The target is a ferritin Dps family protein from Spirochaetales.

Target sequence: MVSIEKRLAKHVSDLAVLFIKLHDYHWHVRGPQFKVLHELTEALYDGVNEQYDAIAERLVQLGGKAPASAAVYARESSISEAGAAFYTADDILSGVIKDFEYLLGEYKVTRKLAADIDDAATDTLFADYIKDLEKQIWMLKAMKA

Starting binder: MSRRERWLRRVEEASPEDLDYLMLRMFAEVFVRSTSSSSSSLSPEEEERERRKDRQAVELFLQFRRAGDDSAEQRAIMRRYVEVHYS

Structure prediction before any mutation:
């Protein structure tokens, strides 16, 4: 069984990669919806940064060590970099939905593990993130319709 | 001038070809504001009110998409959106 500390460390690496990916989108969006997506990706990477810090701090509070290395982040994350020269609004919305759905699935496993071991603080933290992600995915999917 | 009044004017004055952009912009603003609604200080009643407003925003956005090229229907939906989400 993967420990909660190992899961939190993985989430830190995923969020670090996603933070950079959202900046790639933010800088390289093109098209008539540029301003909307430029501002949207900024709001998203600010939220990702807040989760990144909070999850790392929770890991330390549990007695673990948070990864703090770009090399570790690149190696351990399951989130793929986007890698294009430029992005349309649809490219960005599709990419964010995919990555947020990945995180949602992973966060549900972490929340359940926390509940199973009576780790109320981690349970509550991830229950809140799950609620936020479900709302965000729902609204992002509406933008694509 | 209030934000509601500014947006209502934008909706009425925009050309038909600009309505998609303006609706997406308004919806994105609600999206951005709703990301801070996780504050622990909200009462159960305030949380439910915010959830209802989020559902209304999505419903109106989807109605806007279904209106297609009917700019009069598009503007009517946008006016209702502005009335719910701006003050």
């Amino acid at each position: 069984m993967v420990s909660i500390e190992k899961r939190l460390a993985k989430h830190v690496s995923d969020l670090a990669v996603l933070f950079i990916k959202l900046h790639d989108y933010h800088w390289h969006v093109r098209g008539p919806q540029f301003k909307v997506l430029h501002e949207l990706t900024e709001a998203l990477y600010d939220g990702v940064n807040e989760q990144y810090d909070a999850i790392a701090e929770r890991l330390v509070q549990l007695g673990g060590k948070a990864p703090a290395s770009a090399a570790v982040y690149a190696r351990e994350s399951s989130i793929s970099e986007a890698g294009a020269a430029f992005y349309t609004a649809d490219d960005i919305l599709s990419g964010v939905i995919k990555d947020f759905e990945y995180l949602l699935g992973e966060y549900k496993v972490t929340r359940k593990l926390a509940a199973d071991i009576d780790d109320a603080a981690t349970d509550t933290l991830f229950a809140d993130y799950i609620k936020d992600l479900e709302k965000q995915i729902w609204m992002l999917k509406a933008m694509k319709a | 001038m209030s934000r509601r009044e500014r947006w209502l004017r934008r909706v009425e004055e925009a050309s038909p070809e600009d309505l998609d952009y303006l609706m997406l912009r308004m919806f994105a603003e609600v999206f951005v504001r709703s990301t801070s609604s996780s504050s622990s200080s909200l009462s159960p009643e305030e949380e439910e009110r915010e959830r209802r407003k989020d559902r209304q925003a999505v419903e109106l956005f989807l109605q806007f998409r279904r209106a297609g090229d009917d700019s009069a229907e598009q503007r009517a939906i946008m006016r209702r959106y502005v009335e719910v989400h701006y003050s």

Every structure and binding effect described here is a computed prediction, with no experimental measurement behind it.

## Leu62 and Arg65

The binder's Leu62 rests on target Ala142, while its Arg65 hydrogen-bonds to the backbone of target Met143 and touches Ala145. What happens if we change leucine 62 to lysine and arginine 65 to isoleucine?

The mutant is far less likely to bind, by the model, and yields no reliable pose. A charge may suit the nonpolar contact poorly, but the swaps cannot be judged separately. The starting design remains the incumbent.

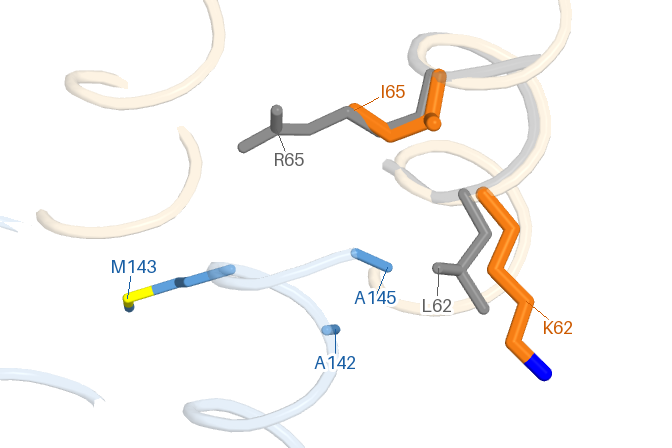
Leucine 62 to lysine and arginine 65 to isoleucine, overlaid on the earlier pose near target Ala142, Met143 and Ala145, with old side chains gray, new ones orange and target residues blue. The close-ups each come from a single predicted structure, whose polar contacts are dashed; the text follows the consensus of the predictions, so the two can differ.

## Arg51

Binder Arg51 has no steady partner on the target. Does reversing its charge, arginine 51 to aspartate, matter?

The swap is predicted to boost binding, and this mutant becomes the incumbent. Asp51 forms salt bridges with target Lys131 and Lys135, so attraction probably replaces repulsion.

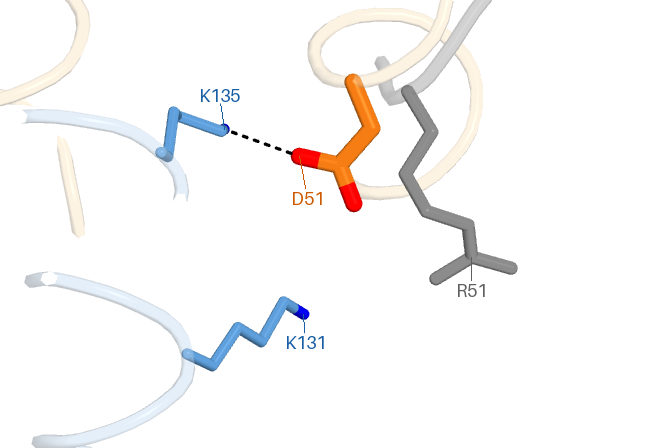
Arginine 51 to aspartate, with target Lys131 and Lys135.

## Phe27

The binder's Phe27 lies against target Met139, Ala142 and Met143. What comes of phenylalanine 27 to valine?

We get a much poorer predicted binder, with no dependable pose, and keep the incumbent. Valine is hydrophobic too, but presumably too short to cover the same surface.

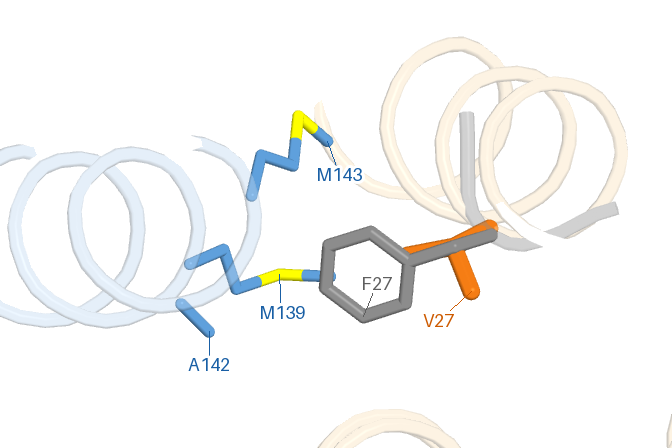
Phenylalanine 27 to valine, with target Met139, Ala142 and Met143.

## Arg25

Binder Arg25 only grazes target Val36. How does arginine 25 to phenylalanine fare?

Predicted binding is about the same, so the incumbent stays. The ring meets target Lys35 and Val36, and binder Tyr21 reaches Val36, but contacts with target Leu40 and Ala43 are lost elsewhere. The gains and losses may cancel.

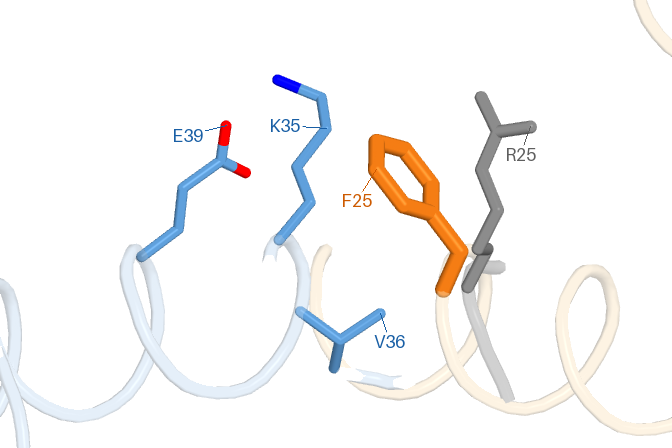
Arginine 25 to phenylalanine, with target Lys35, Val36 and Glu39.

## Phe31 and Val58

The binder's Phe31 nestles among target Leu40, Leu44, Gln136, Met139, Leu140 and Met143, and its Val58 touches Trp138 and Met139. What should we expect from phenylalanine 31 to glutamine with valine 58 to proline?

The pair is expected to hurt badly and is dropped. No trustworthy pose emerges. Either swap could be responsible: glutamine brings a polar group to a greasy pocket, and proline tends to disrupt helices.

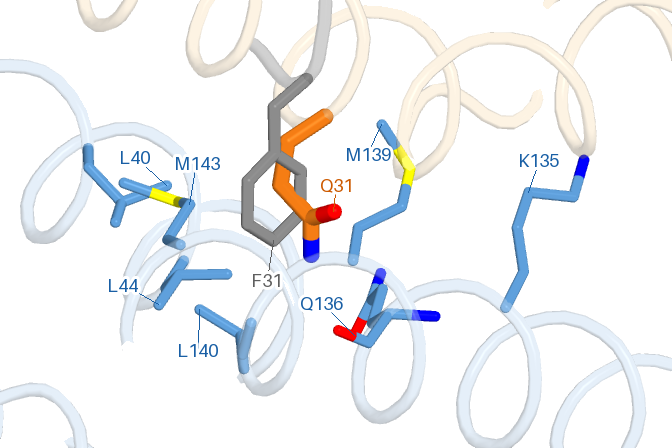
Phenylalanine 31 to glutamine, with target residues including Leu40, Leu44, Met139 and Leu140.

## Ala28 and Val32

Binder Ala28 scarcely reaches target Val36, while binder Val32 sits against Leu40 and Ala43. What if both grow, alanine 28 to valine and valine 32 to isoleucine?

This is a better predicted binder and our new incumbent. Val28 contacts target Val36, Leu40 and Met143, while Ile32 lies on Glu39 and Ala43. Binder Tyr21 and Arg25 also settle on Val36. The added carbon probably fills spare room, though neither swap can claim sole credit.

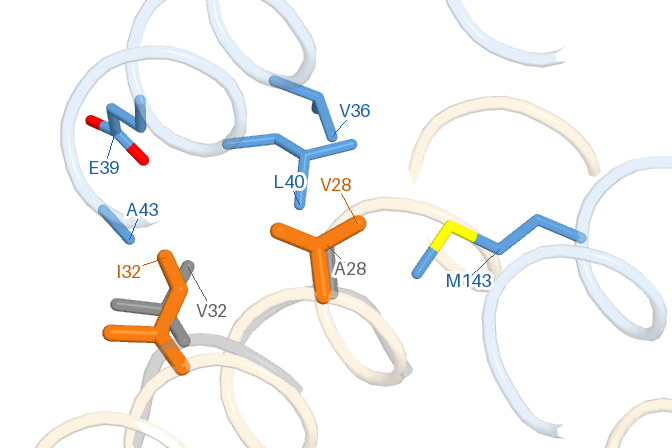
Alanine 28 to valine and valine 32 to isoleucine, with target Val36, Glu39, Leu40, Ala43 and Met143.

## Thr35 and Phe64

The binder's Thr35 touches target Gln136, and its Phe64 has no lasting target contact. Where do threonine 35 to alanine and phenylalanine 64 to histidine take us?

The mutant is about as likely to bind, by the model, and the incumbent holds. Ala35 just brushes Gln136, and His64 finds no partner, suggesting that neither position bears much load.

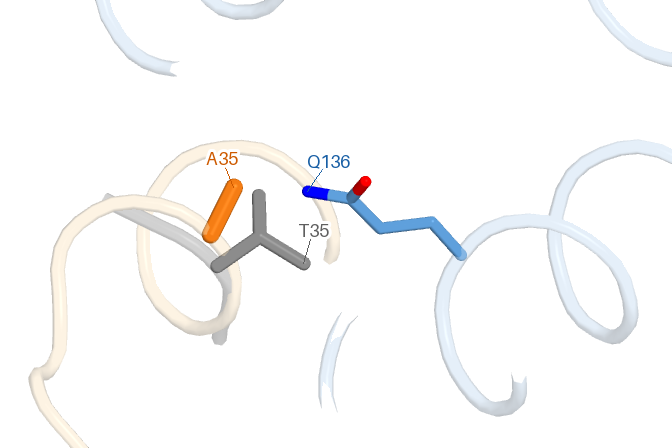
Threonine 35 to alanine, with target Gln136.

## Val58 and Arg65

Binder Val58 leans on target Trp138, and binder Arg65 hydrogen-bonds to the backbone of Met143 and Ala145. What follows from valine 58 to leucine with arginine 65 to aspartate?

Together they are predicted to diminish binding sharply, so both are discarded. Leu58 still meets Trp138, but Asp65 loses touch with the target. An acid may be unwelcome near backbone oxygens, or leucine may fit awkwardly; this mutant cannot tell us which.

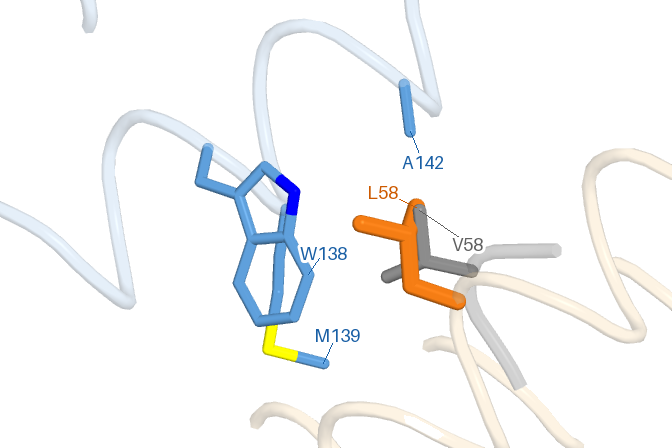
Valine 58 to leucine, with target Trp138, Met139 and Ala142.

## Phe27, Ser38 and Phe61

The binder's Phe27 and Phe61 both contact target Ala142 and Met143, with Phe27 also on Met139. Its Ser38, in a loop, has no steady partner. What do phenylalanine 27 to tyrosine, serine 38 to proline and phenylalanine 61 to tyrosine do?

They are expected to help, and all three enter the incumbent. Tyr27 stays on target Met139 and Met143 and adds a hydrogen bond to the Met139 backbone. Tyr61 keeps Ala142, Pro38 skims target Asp132, and binder Ser39 gains a backbone hydrogen bond to Asp132. The new bonds and a stiffer loop are plausible reasons, but the credit belongs to the group.

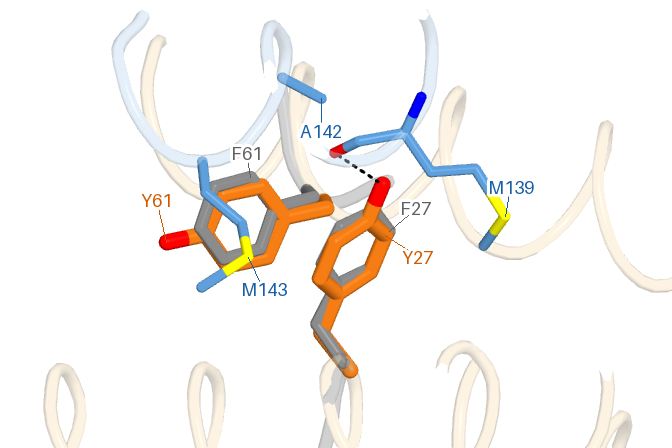
Phenylalanine 27 to tyrosine and phenylalanine 61 to tyrosine, with target Met139, Ala142 and Met143.

## Arg3, Glu47 and Glu50

Binder Glu47 forms a salt bridge with target Lys131, whereas binder Arg3 and Glu50 make no regular target contact. How do arginine 3 to lysine, glutamate 47 to aspartate and glutamate 50 to asparagine compare?

Predicted binding hardly moves, and we keep the incumbent. Asp47 preserves the bridge, Lys3 has no partner, and Asn50 barely reaches target Lys135. Either acid seems adequate at position 47.

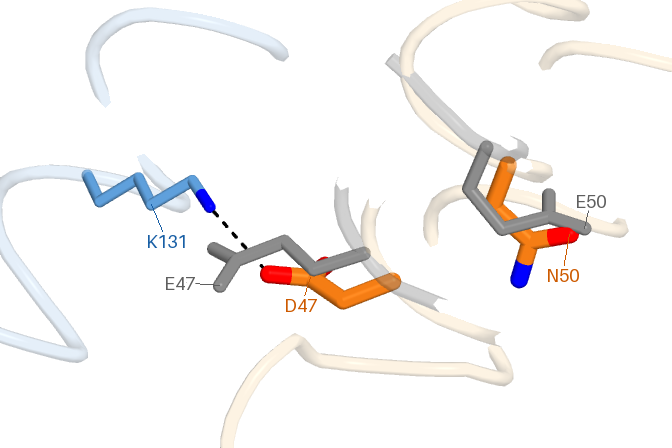
Glutamate 47 to aspartate and glutamate 50 to asparagine, with target Lys131.

## Tyr27 and Ile32

The binder's Tyr27 bonds to target Met139 and touches Met143, while its Ile32 rests on Glu39 and Ala43. Suppose we make tyrosine 27 to asparagine and isoleucine 32 to tyrosine: what then?

The result is a far poorer predicted binder, which we set aside. The pose shifts, with Tyr32 occupying the pocket around target Leu40 and Leu140 that binder Phe31 fills in the incumbent. Asn27 touches only Met139, without the hydrogen bond. Tyr32's broad contacts probably come at the expense of the overall fit.

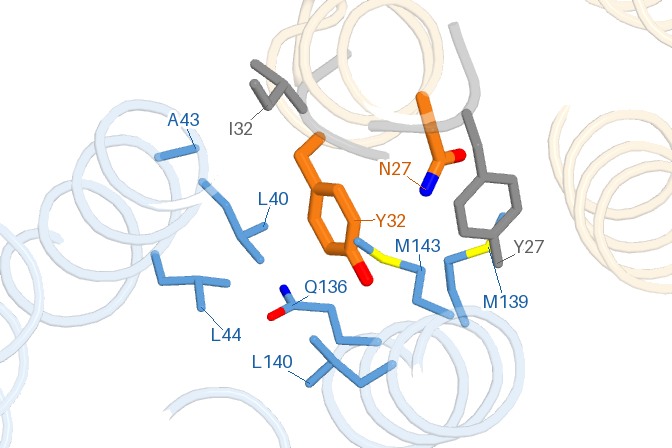
Tyrosine 27 to asparagine and isoleucine 32 to tyrosine, with target residues including Leu40, Met139, Leu140 and Met143.

## Ser39 and Ser40

In the binder's loop, Ser39 hydrogen-bonds to target Asp132 through backbone and side chain, and Ser40 touches target Asp128. What is the effect of serine 39 to glycine with serine 40 to aspartate?

The mutant is less likely to bind, by the model, so the serines stay. Neither new residue holds a target contact. Glycine lacks the hydroxyl and may loosen the loop, while aspartate may be repelled by the target's acids.

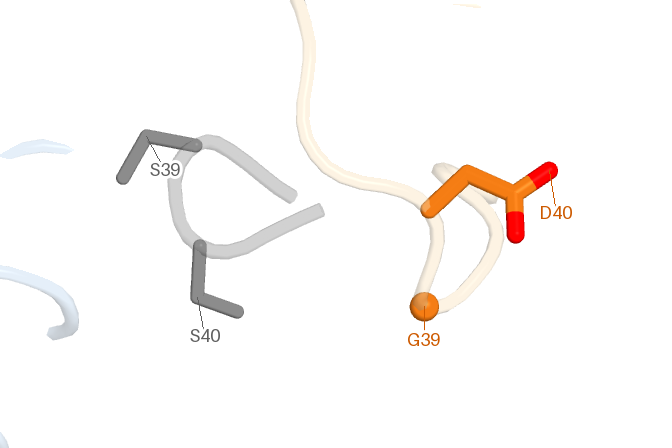
Serine 39 to glycine and serine 40 to aspartate, with the old binder overlaid on the new pose and no target residue near enough to draw.

## Arg65

Binder Arg65 donates hydrogen bonds to the backbone of target Met143 and Ala145. What does arginine 65 to valine do on its own?

It leaves predicted binding essentially unchanged, and the incumbent stands. Val65 merely grazes Ala145, so those bonds appear dispensable here. Their loss alone is therefore a doubtful explanation for the earlier mutants at this position.

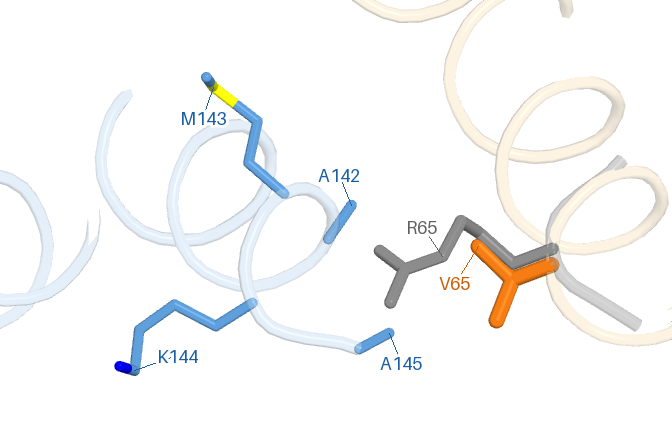
Arginine 65 to valine, with target Ala142, Met143, Lys144 and Ala145.

## Tyr27, Asp54 and Leu62

The binder's Tyr27 lies on target Met139 and Met143, its Asp54 pairs with Lys135 and touches Met139, and its Leu62 meets Ala142. What about tyrosine 27 to histidine, aspartate 54 to asparagine and leucine 62 to valine?

This set is expected to hurt greatly and goes no further. His27 keeps the hydrogen bond to the Met139 backbone but packs only against Met143. Asn54 loses the salt bridge, and Val62 falls short of the target. These losses probably add up.

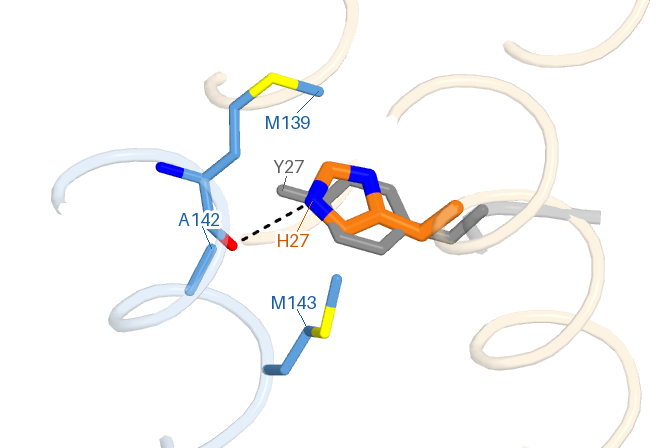
Tyrosine 27 to histidine, with target Met139, Ala142 and Met143.

## Tyr27, Thr35 and Arg65

Binder Tyr27 and Arg65 both hydrogen-bond to the target's backbone, while binder Thr35 brushes Ala43 and Gln136. How do tyrosine 27 to methionine, threonine 35 to methionine and arginine 65 to glutamate turn out?

They are predicted to diminish binding, leaving the incumbent in place. Met27 still covers target Met139 and Met143, Met35 reaches Ala43 and Leu44, and Glu65 touches Ala145, but the hydrogen bonds from positions 27 and 65 are gone. Since valine is tolerated at 65, losing the tyrosine is one likely cost.

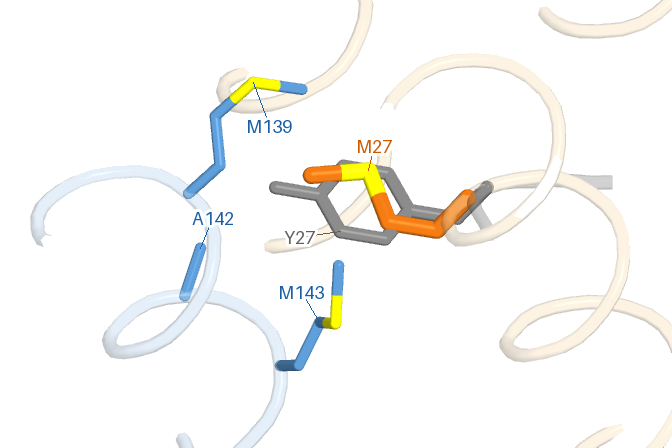
Tyrosine 27 to methionine, with target Met139, Ala142 and Met143.

## Leu24 and Tyr27

The binder's Leu24 spans target Gln33, Val36 and Met143, near Tyr27 with its bond to target Met139. What do you expect of leucine 24 to valine with tyrosine 27 to methionine?

This mutant is a poorer predicted binder and is not kept. Val24 retains only Gln33, Met27 only Met143, and binder Asp51 loses its bridge to target Lys135. Thinner hydrophobic coverage may unsettle the wider interface.

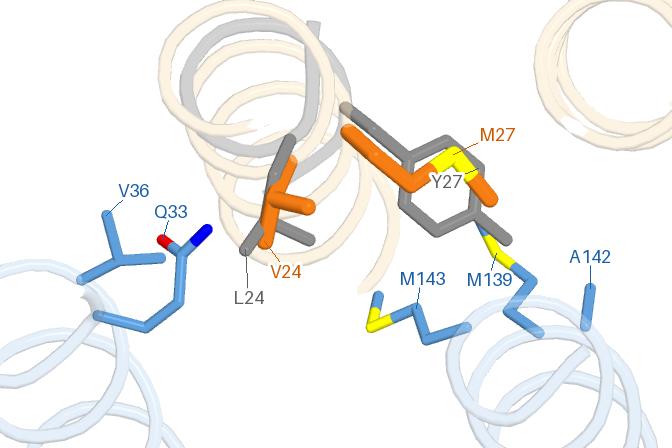
Leucine 24 to valine and tyrosine 27 to methionine, with target Gln33, Val36, Met139, Ala142 and Met143.

## Val28, Asp51 and Val58

Binder Val28 contacts target Val36, Leu40 and Met143; binder Asp51 pairs with Lys135; and binder Val58 touches Trp138 and Met139. What results from valine 28 to isoleucine, aspartate 51 to glutamate and valine 58 to alanine?

The mutant is much less likely to bind, by the model, and the incumbent remains. Ile28 keeps the same partners, Glu51 bridges to target Lys131 instead, and Ala58 loses Met139. Binder Ser39 also loses its backbone bond to target Asp132. These modest changes do not clearly explain so large a drop.

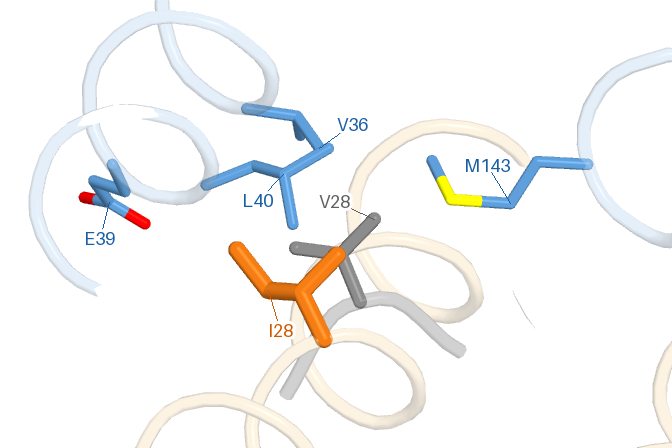
Valine 28 to isoleucine, with target Val36, Glu39, Leu40 and Met143.

## What the target asks of a binder

The best design carries Tyr27, Val28, Ile32, Pro38, Asp51 and Tyr61. It has a confidently modelled interface and is a far better predicted binder than the start.

Final binder: MSRRERWLRRVEEASPEDLDYLMLRMYVEVFIRSTSSPSSSLSPEEEEREDRKDRQAVELYLQFRRAGDDSAEQRAIMRRYVEVHYS

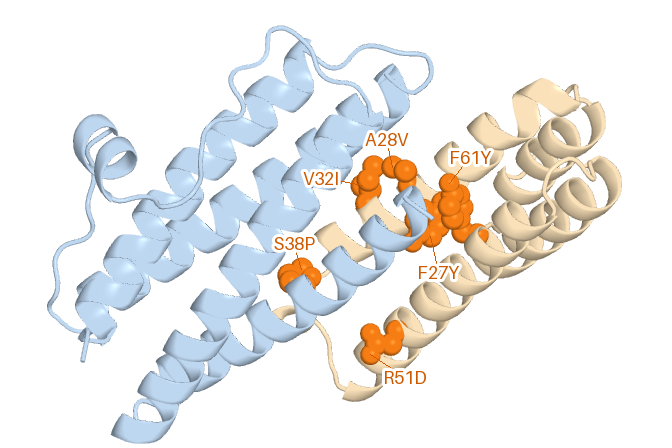
The whole final complex, with the target pale blue, the binder pale orange and side chains that differ from the start as orange spheres.

The predictions favor a hydrophobic center on the binder's second helix. Phe31 fills the pocket lined by target Leu40, Leu44 and Leu140, supported by Leu24 and the medium-sized Val28 and Ile32. Position 27 does best with a large aromatic ring, with tyrosine able both to cover the target's methionines and to bond to its backbone. On the third helix, Val58, Tyr61 and Leu62 extend the packing over target Trp138, Met139 and Ala142.

Around that center, the predictions favor acids at binder positions 47, 51 and 54 facing target Lys131 and Lys135, and loop serines at 39 and 40 facing Asp132 and Asp128. Positions 25, 35 and 65 allow some variation.

They argue most directly against a small side chain at 27 or arginine at 51. With less certainty, because the swaps come in groups, they also advise against a polar residue at 31, a bulky ring at 32, proline at 58, shorter side chains at 24, 58 or 62, and acids at 40 or 65.